# Mutating a minibinder against a DUF3830 family protein

Target, a DUF3830 family protein: MKYIVLKAREIGELKARLLTDKAPETCAKFWEALPLQVSLSTWGDELYGTIPVDIGAENPREEFEIGDIAYWLQGSGFCILYGRTPASTSDKPRLISPGNPLAKIEGDVSVFKGLRGLKLTVEREEE

Starting binder: GEEEEIEELFRRVLANEELRELLEEMLEFFAEVIGSEVKEYRKSGGEESREEFIEELRRKAVEFVEDMIRYLREKVEEQ

This is the structural model for those sequences.
């Protein structure tokens, strides 16, 4: 199991498990690019920001579960999904266009509620 | 009617700082999506005609506005 750590003043540290079973190539390319500094903007209950990783479609979908992290294909985006977005048709998060599964946050995602943006460090979890 | 409902919605949205910020974030996101569509069109080397591309943008803009209005209504109800 490969884990990443999300670090920011506003949230502290959160772990997320890479979804290698759902998107192995996405996870591998993302892993090789770490560590990253990501500037995230808010779109409903989604924080998103472009990352310097070019990844093709892999098991893409628009609808996700609360706590998912997705790679947004159109914008090369790192997307943290913690509730409804303006594109949602239910209480589940929904991207504006397809994204690959990337990771699942293990922890309380309510820490993201109310943020107007976030500067995030993403690192590989050390052993 | 529908025009009066939309006018009242935006009156409520603009009167609330949190909802104004939400509106601004949605408009900023829309601009980024449109920007990426333009970049992709340019990279395709004219795979679509210009007229077809503009019509596609029009459809996306309508969808964005519809989604935005629906989302704002829900947020106003949560107030």
């Amino acid at each position: 199991m490969k884990y990443i750590v999300l670090k920011a003043r506003e949230i502290g540290e959160l772990k997320a498990r890479l979804l290698t079973d759902k998107a192995p190539e996405t996870c591998a390319k993302f892993w090789e690019a770490l560590p990253l500094q990501v500037s995230l903007s808010t779109w409903g209950d989604e924080l998103y920001g472009t990352i310097p990783v070019d990844i093709g479609a892999e098991n893409p979908r628009e609808e996700f579960e609360i706590g998912d992290i997705a790679y947004w294909l159109q914008g090369s985006g790192f997307c943290i999904l913690y509730g409804r977005t303006p594109a949602s048709t239910s209480d589940k998060p929904r991207l504006i266009s397809p994204g690959n599964p990337l990771a699942k946050i293990e922890g309380d995602v309510s820490v993201f509620k109310g943020l107007r943006g976030l500067k995030l460090t993403v690192e590989r979890e050390e052993e | 009617g529908e025009e009066e409902e939309i006018e009242e919605l935006f009156r409520r949205v603009l009167a609330n700082e949190e909802l104004r910020e939400l509106l601004e974030e949605m408009l900023e996101f829309f601009a980024e999506v449109i920007g990426s569509e333009v970049k992709e069109y340019r990279k395709s080397g004219g795979e679509e005609s210009r007229e077809e591309f503009i019509e596609e943008l029009r459809r996306k803009a309508v969808e964005f506005v519809e989604d935005m209005i629906r989302y704002l209504r829900e947020k106003v109800e949560e107030q």

All structures were computed rather than measured, so every effect on binding is a prediction.

## S36T

S36, on binder helix 2, hydrogen-bonded to target Q74. Threonine was predicted to be harmless. It kept the bond, probably because it also carries a hydroxyl, and added packing against Q74. The starting design remained the parent, the best design so far and the basis for the next variant.

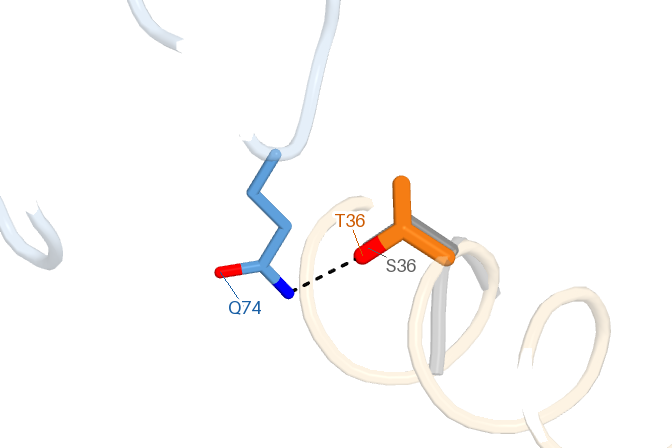
S36T beside target Q74, with the old side chain gray, the new one orange and the target blue. Here and below, any dashes link polar atoms that lie close in one sampled model; the text counts only contacts that most of the models share.

## V33A

V33, on binder helix 2, rested against target W72. The alanine variant ranked far lower and could not be placed confidently on the target. A lone methyl group was probably too small to cover the tryptophan ring.

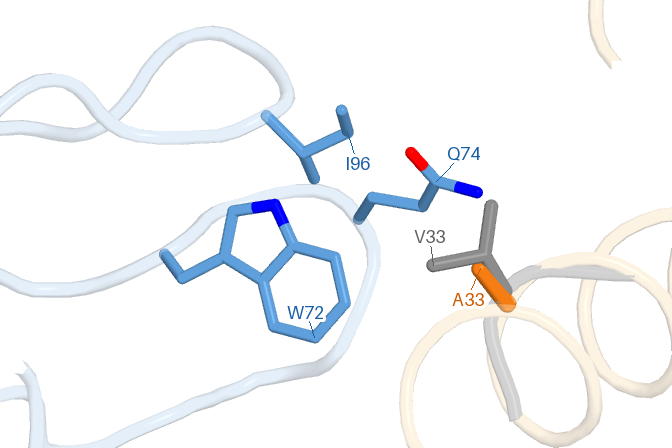
V33A laid onto the parent's pose, with target W72, Q74 and I96.

## F64Q

F64, on binder helix 3, only grazed target I96. With glutamine, the design was predicted to bind far better and became the parent. Q64 packed against I96, suggesting that a slimmer, flexible side chain fitted this spot better than a rigid ring.

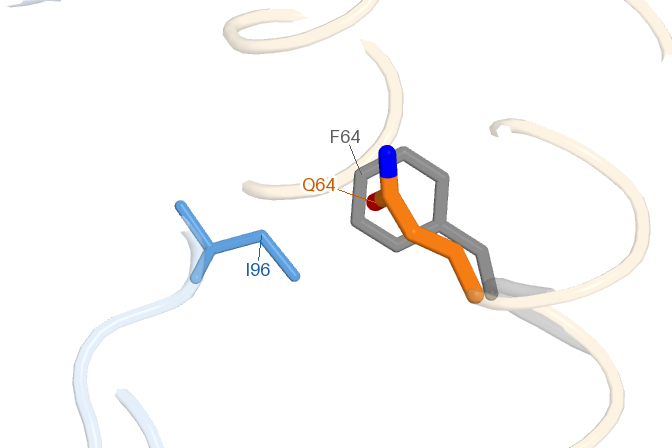
F64Q beside target I96.

## E25D

On helix 2, binder E25 lay against target T42. Shortening it left the ranking essentially unchanged, and the parent stayed. D25 kept that contact, and both it and binder E24 formed salt bridges with target R116. Such pairs may barely repay the cost of shedding water.

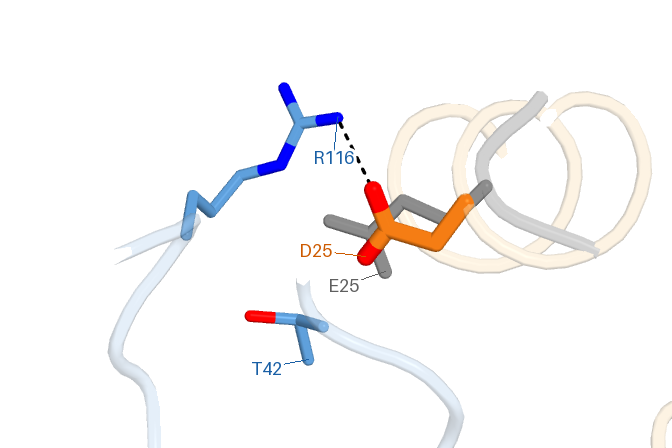
E25D with target T42 and R116.

## E74M

Binder E74, on helix 3, formed a salt bridge with target R84. Methionine was predicted to be harmless but was not kept. It packed against R84, while binder R70 moved away from that like charge and lost a hydrogen bond to the backbone of target P86. Gains and losses may have cancelled.

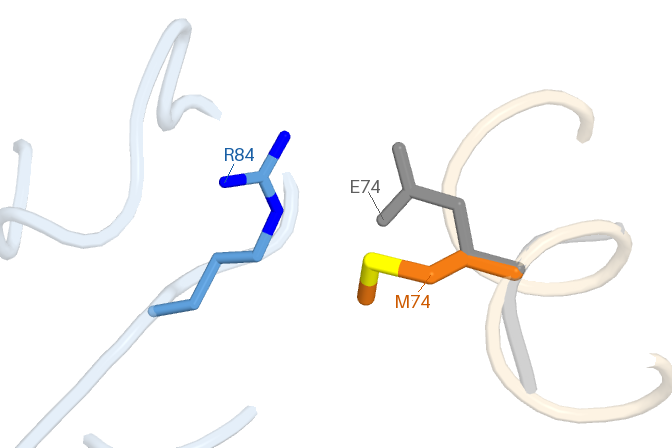
E74M beside target R84.

## E25D+F29H+S36Q

On binder helix 2, E25 touched target T42, F29 nestled among target W43, Y48, W72 and I96, and S36 hydrogen-bonded to target Q74. The calculation favored this variant, which became the parent, with F64Q retained.

H29 hydrogen-bonded to W43 and kept all the packing partners except W72, which binder E32 now touched. Q36 lay against target Q74 and G75, binder E40 gained a hydrogen bond to Q74, and binder E24 and D25 paired with target R116. Since E25D alone had been neutral, the gain probably involved one or both of the other mutations.

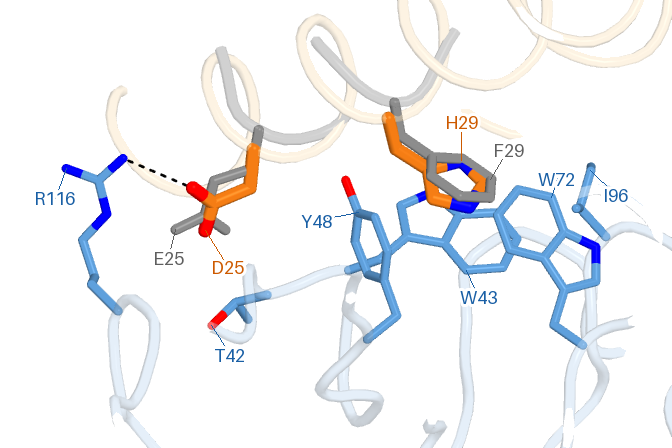
F29H and E25D with target T42, W43, Y48, W72, I96 and R116.

## E74K

This mutation reversed the charge of binder E74, the salt-bridge partner of target R84. It was predicted to destabilize the complex greatly. K74 sat against the positive R84, and the binder lost other contacts, including H29's hydrogen bond. Because methionine had been tolerated, repulsion was a likelier cause than the missing bridge.

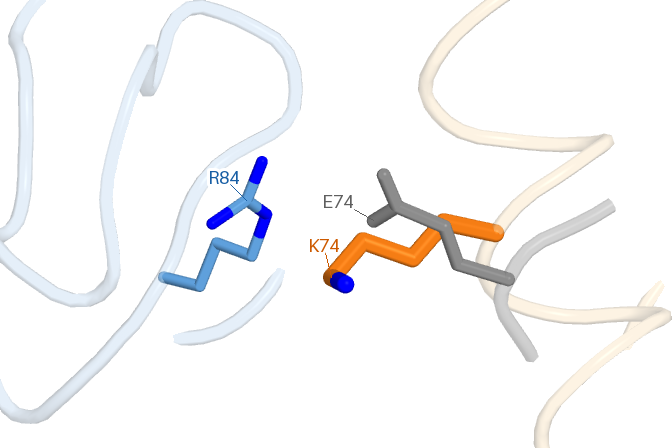
E74K beside target R84.

## M26G+G35R+D67V

On binder helix 2, M26 touched target P86 and G35 had no lasting partner; on helix 3, D67 brushed target P86 and A87. The variant ranked lower. G26 only skimmed target W43, R35 found no steady partner, and V67 packed against P86. Glycine may have left a gap and loosened the helix, though its effect was not isolated.

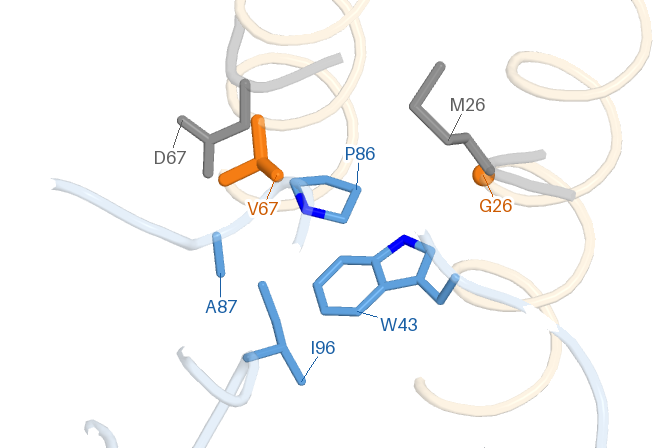
D67V and M26G with target W43, P86, A87 and I96.

## R12K+E32V+V33I

R12, on binder helix 1, had no stable target contact, while binder E32 touched target W72 and binder V33 touched target W72 and I96. The calculation had no clear preference, so the parent stood. K12 remained uninvolved, V32 grazed target Y48 and W72, and I33 kept both partners, probably because isoleucine resembles valine in being branched and hydrophobic.

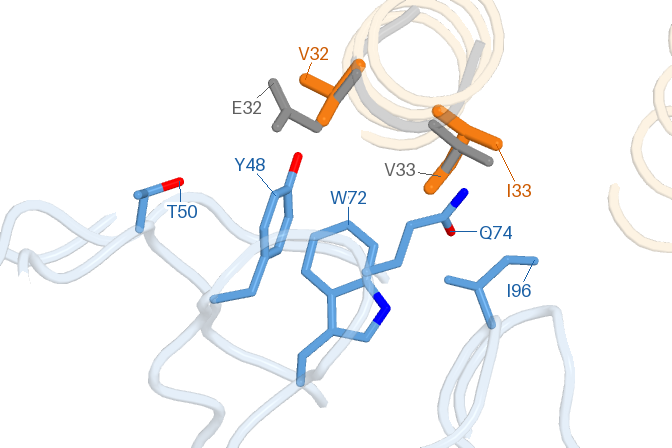
V33I and E32V with target Y48, T50, W72, Q74 and I96.

## E63H

E63, on binder helix 3, made no persistent contact with the target. Histidine ranked about level and was not adopted. It made none either, which likely explains the indifference.

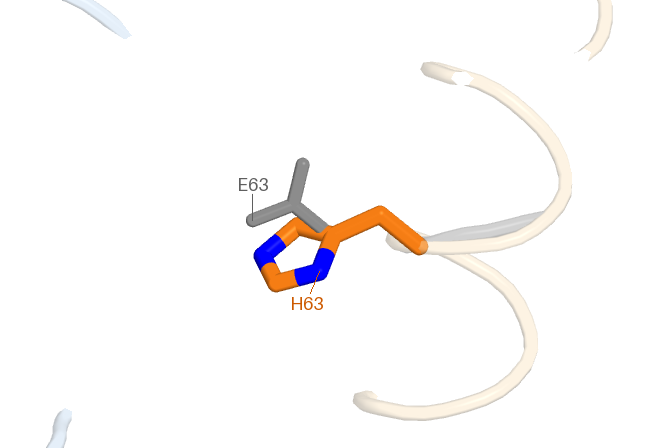
E63H, with no target residue near enough to draw.

## E40R+Q64H+D67V

Binder E40, on helix 2, hydrogen-bonded to target Q74, while binder Q64 touched target I96 and binder D67 brushed target P86 and A87. Together, the mutations were predicted to be harmful. R40 lost hold of Q74, although H64 still met I96 and V67 packed against P86. Losing the hydrogen bonds from binder E40 and H29 may have contributed.

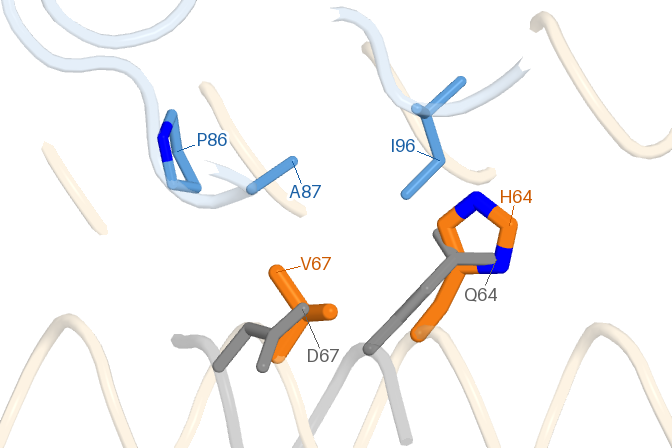
D67V and Q64H with target P86, A87 and I96.

## E21Q+V33R+Q36T

Along binder helix 2, E21 formed a salt bridge with target R116, V33 covered target W72 and I96, and Q36 touched target Q74 and G75. The variant was predicted to bind worse. Q21 traded the bridge for a hydrogen bond, T36 lost G75, and R33 kept W72 and bonded to Q74 but left I96. A charge at hydrophobic position 33 was one plausible cost.

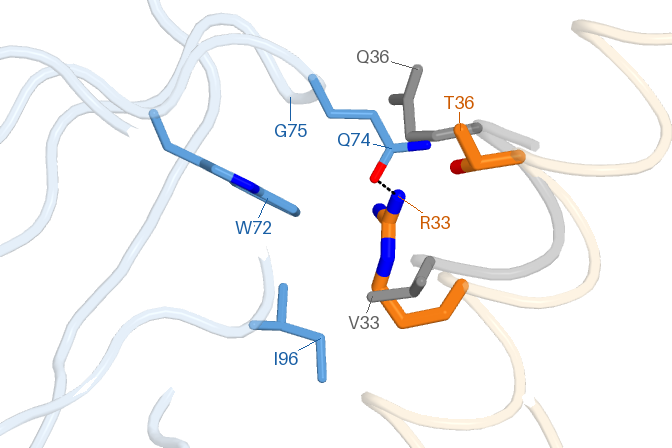
V33R and Q36T with target W72, Q74, G75 and I96.

## E21G+E40M+Y71R

Binder E21 and E40 engaged target R116 and Q74, respectively. Y71, on binder helix 3, lay across target G44, R84, T85 and P86 and hydrogen-bonded to the R84 backbone. The calculation strongly disfavored the variant, and no reliable binding geometry emerged. Replacing the ring with a positive charge near R84 may have hurt, as may removing the two acids.

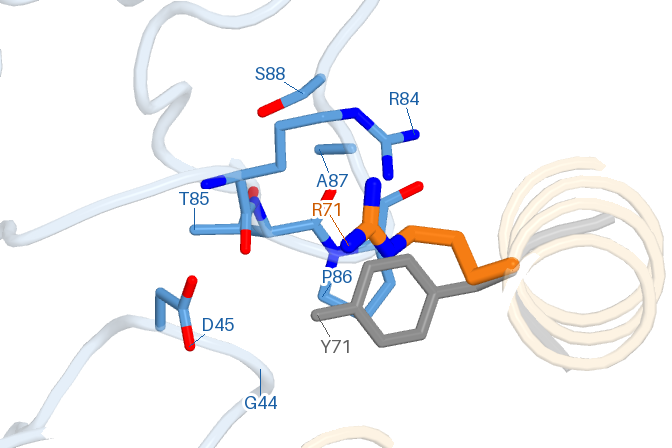
Y71R laid onto the parent's pose, with target G44, D45 and R84 through S88.

## M26K

Binder M26 rested on target P86. Lysine was predicted to be very harmful, leaving the binder's placement uncertain. Its charge probably suited neither the nonpolar proline ring nor a loop that also carries target R84.

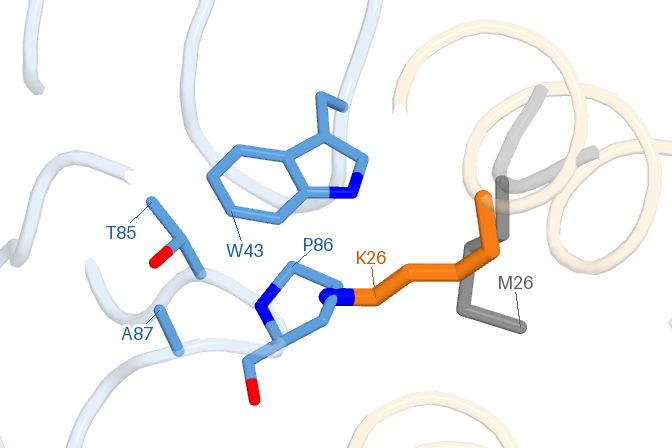
M26K laid onto the parent's pose, with target W43, T85, P86 and A87.

## H29N+E37D+E74F

Binder H29 sat among target W43, Y48 and I96, E37 on binder helix 2 hydrogen-bonded to target Q74, and binder E74 paired with target R84. This variant ranked far lower, with no dependable model of its contacts. Losing the ring at position 29 was a possible cause, but the three effects could not be separated.

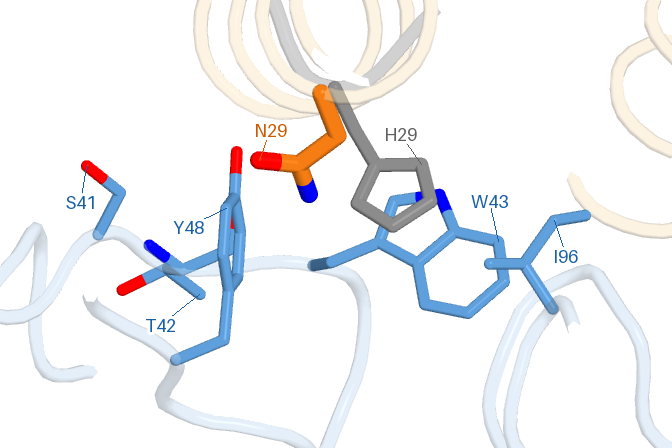
H29N laid onto the parent's pose, with target S41, T42, W43, Y48 and I96.

## E24D+E37D+D67E

On binder helix 2, E24 paired with target R116 and E37 bonded to target Q74; binder D67 skimmed target P86 and A87. The mutations were predicted to destabilize the complex. D37 kept its bond and E67 packed against A87, but D24 lost R116 and binder E40 lost Q74. Every charge was preserved, so side-chain length apparently mattered.

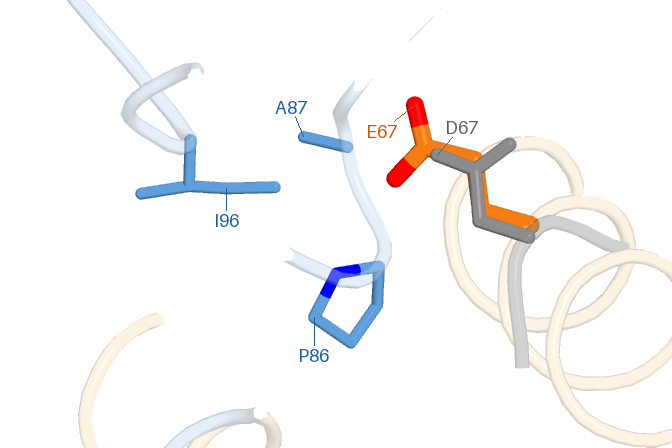
D67E with target P86, A87 and I96.

## M26L+H29G+Y71L

Binder M26 and Y71 both touched the target loop containing P86, while binder H29 met target W43, Y48 and I96. Predicted binding was far worse, and the variant's position on the target was unclear. Removing two rings at once probably stripped away much of the packing.

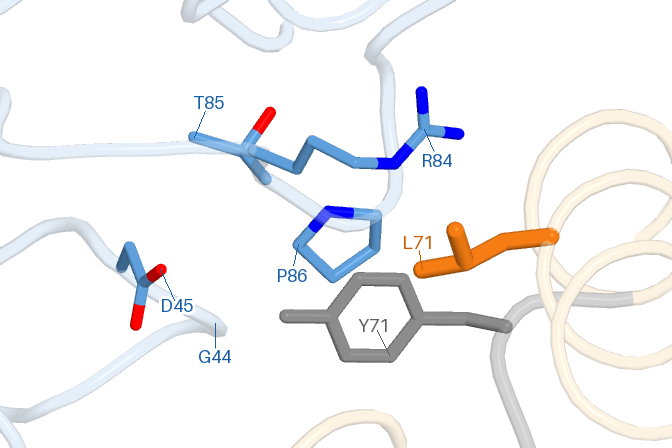
Y71L with target G44, D45, R84, T85 and P86.

## E24D+H29W+E37L

Binder E24, H29 and E37 made polar contacts with target R116, W43 and Q74, respectively. The combination was heavily disfavored by the calculation and yielded no trustworthy arrangement. Tryptophan may have crowded its site, and leucine's side chain could not hydrogen-bond, but neither was tested alone.

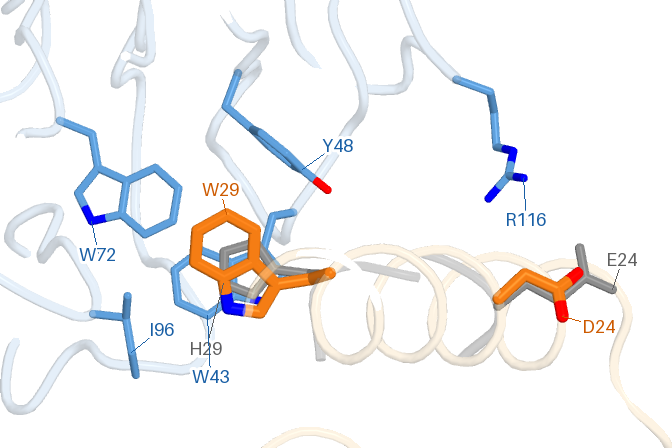
H29W and E24D with target W43, Y48, W72, I96 and R116.

## D67W

Binder D67 made only glancing contact with target P86 and A87. Tryptophan was predicted to be harmless, and the parent was retained. W67 packed against both residues and against target W43 and I96, but binder H29 lost its hydrogen bond and binder E24 its salt bridge. These losses may have offset the extra packing.

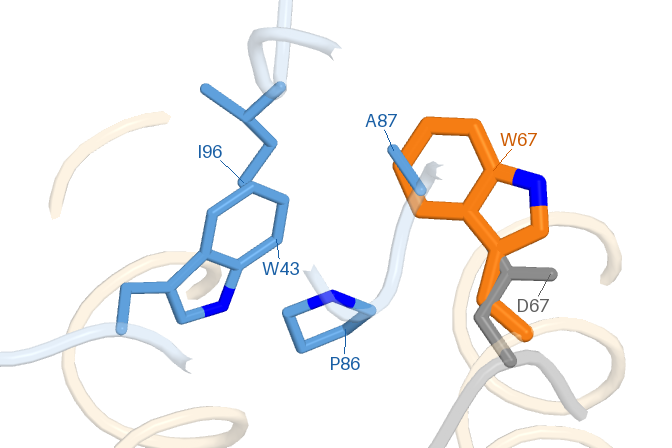
D67W with target W43, P86, A87 and I96.

## E25D+F29H+S36Q+F64Q

The best design carried these four mutations and ranked far higher than the start.

Final binder: GEEEEIEELFRRVLANEELRELLEDMLEHFAEVIGQEVKEYRKSGGEESREEFIEELRRKAVEQVEDMIRYLREKVEEQ

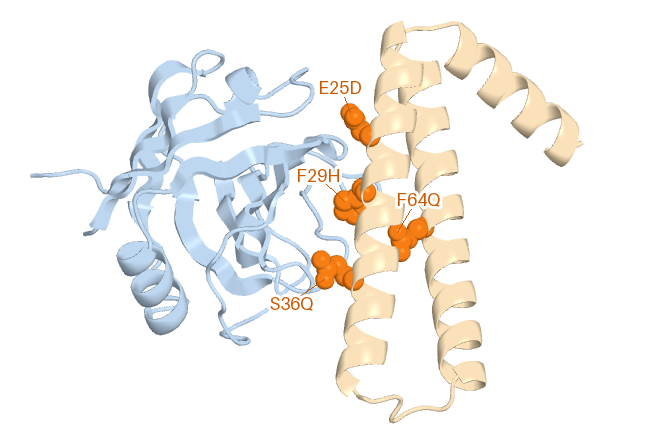
The final complex, with the target pale blue, the binder pale orange and the mutated side chains as orange spheres.

## What this target wants from a binder

The predictions favor close packing from binder helices 2 and 3. Single mutations gave the clearest evidence: valine over alanine at position 33, against target W72; methionine over lysine at 26, against target P86; and glutamine over phenylalanine at 64, against target I96. Combined mutations suggest, less firmly, a medium-sized ring such as histidine at 29 beside target W43, tyrosine at 71 along the target's R84 loop, and room for isoleucine at 33.

Around this core, the favored design presents acids at 21, 24 and 25 to target R116, polar side chains at 36, 37 and 40 to target Q74, and glutamate at 74 to target R84, where methionine also served. The predictions argue against positive charge at binder positions 26 and 74 and against shrinking the side chain at 33. Extra contacts alone did not ensure better predicted binding.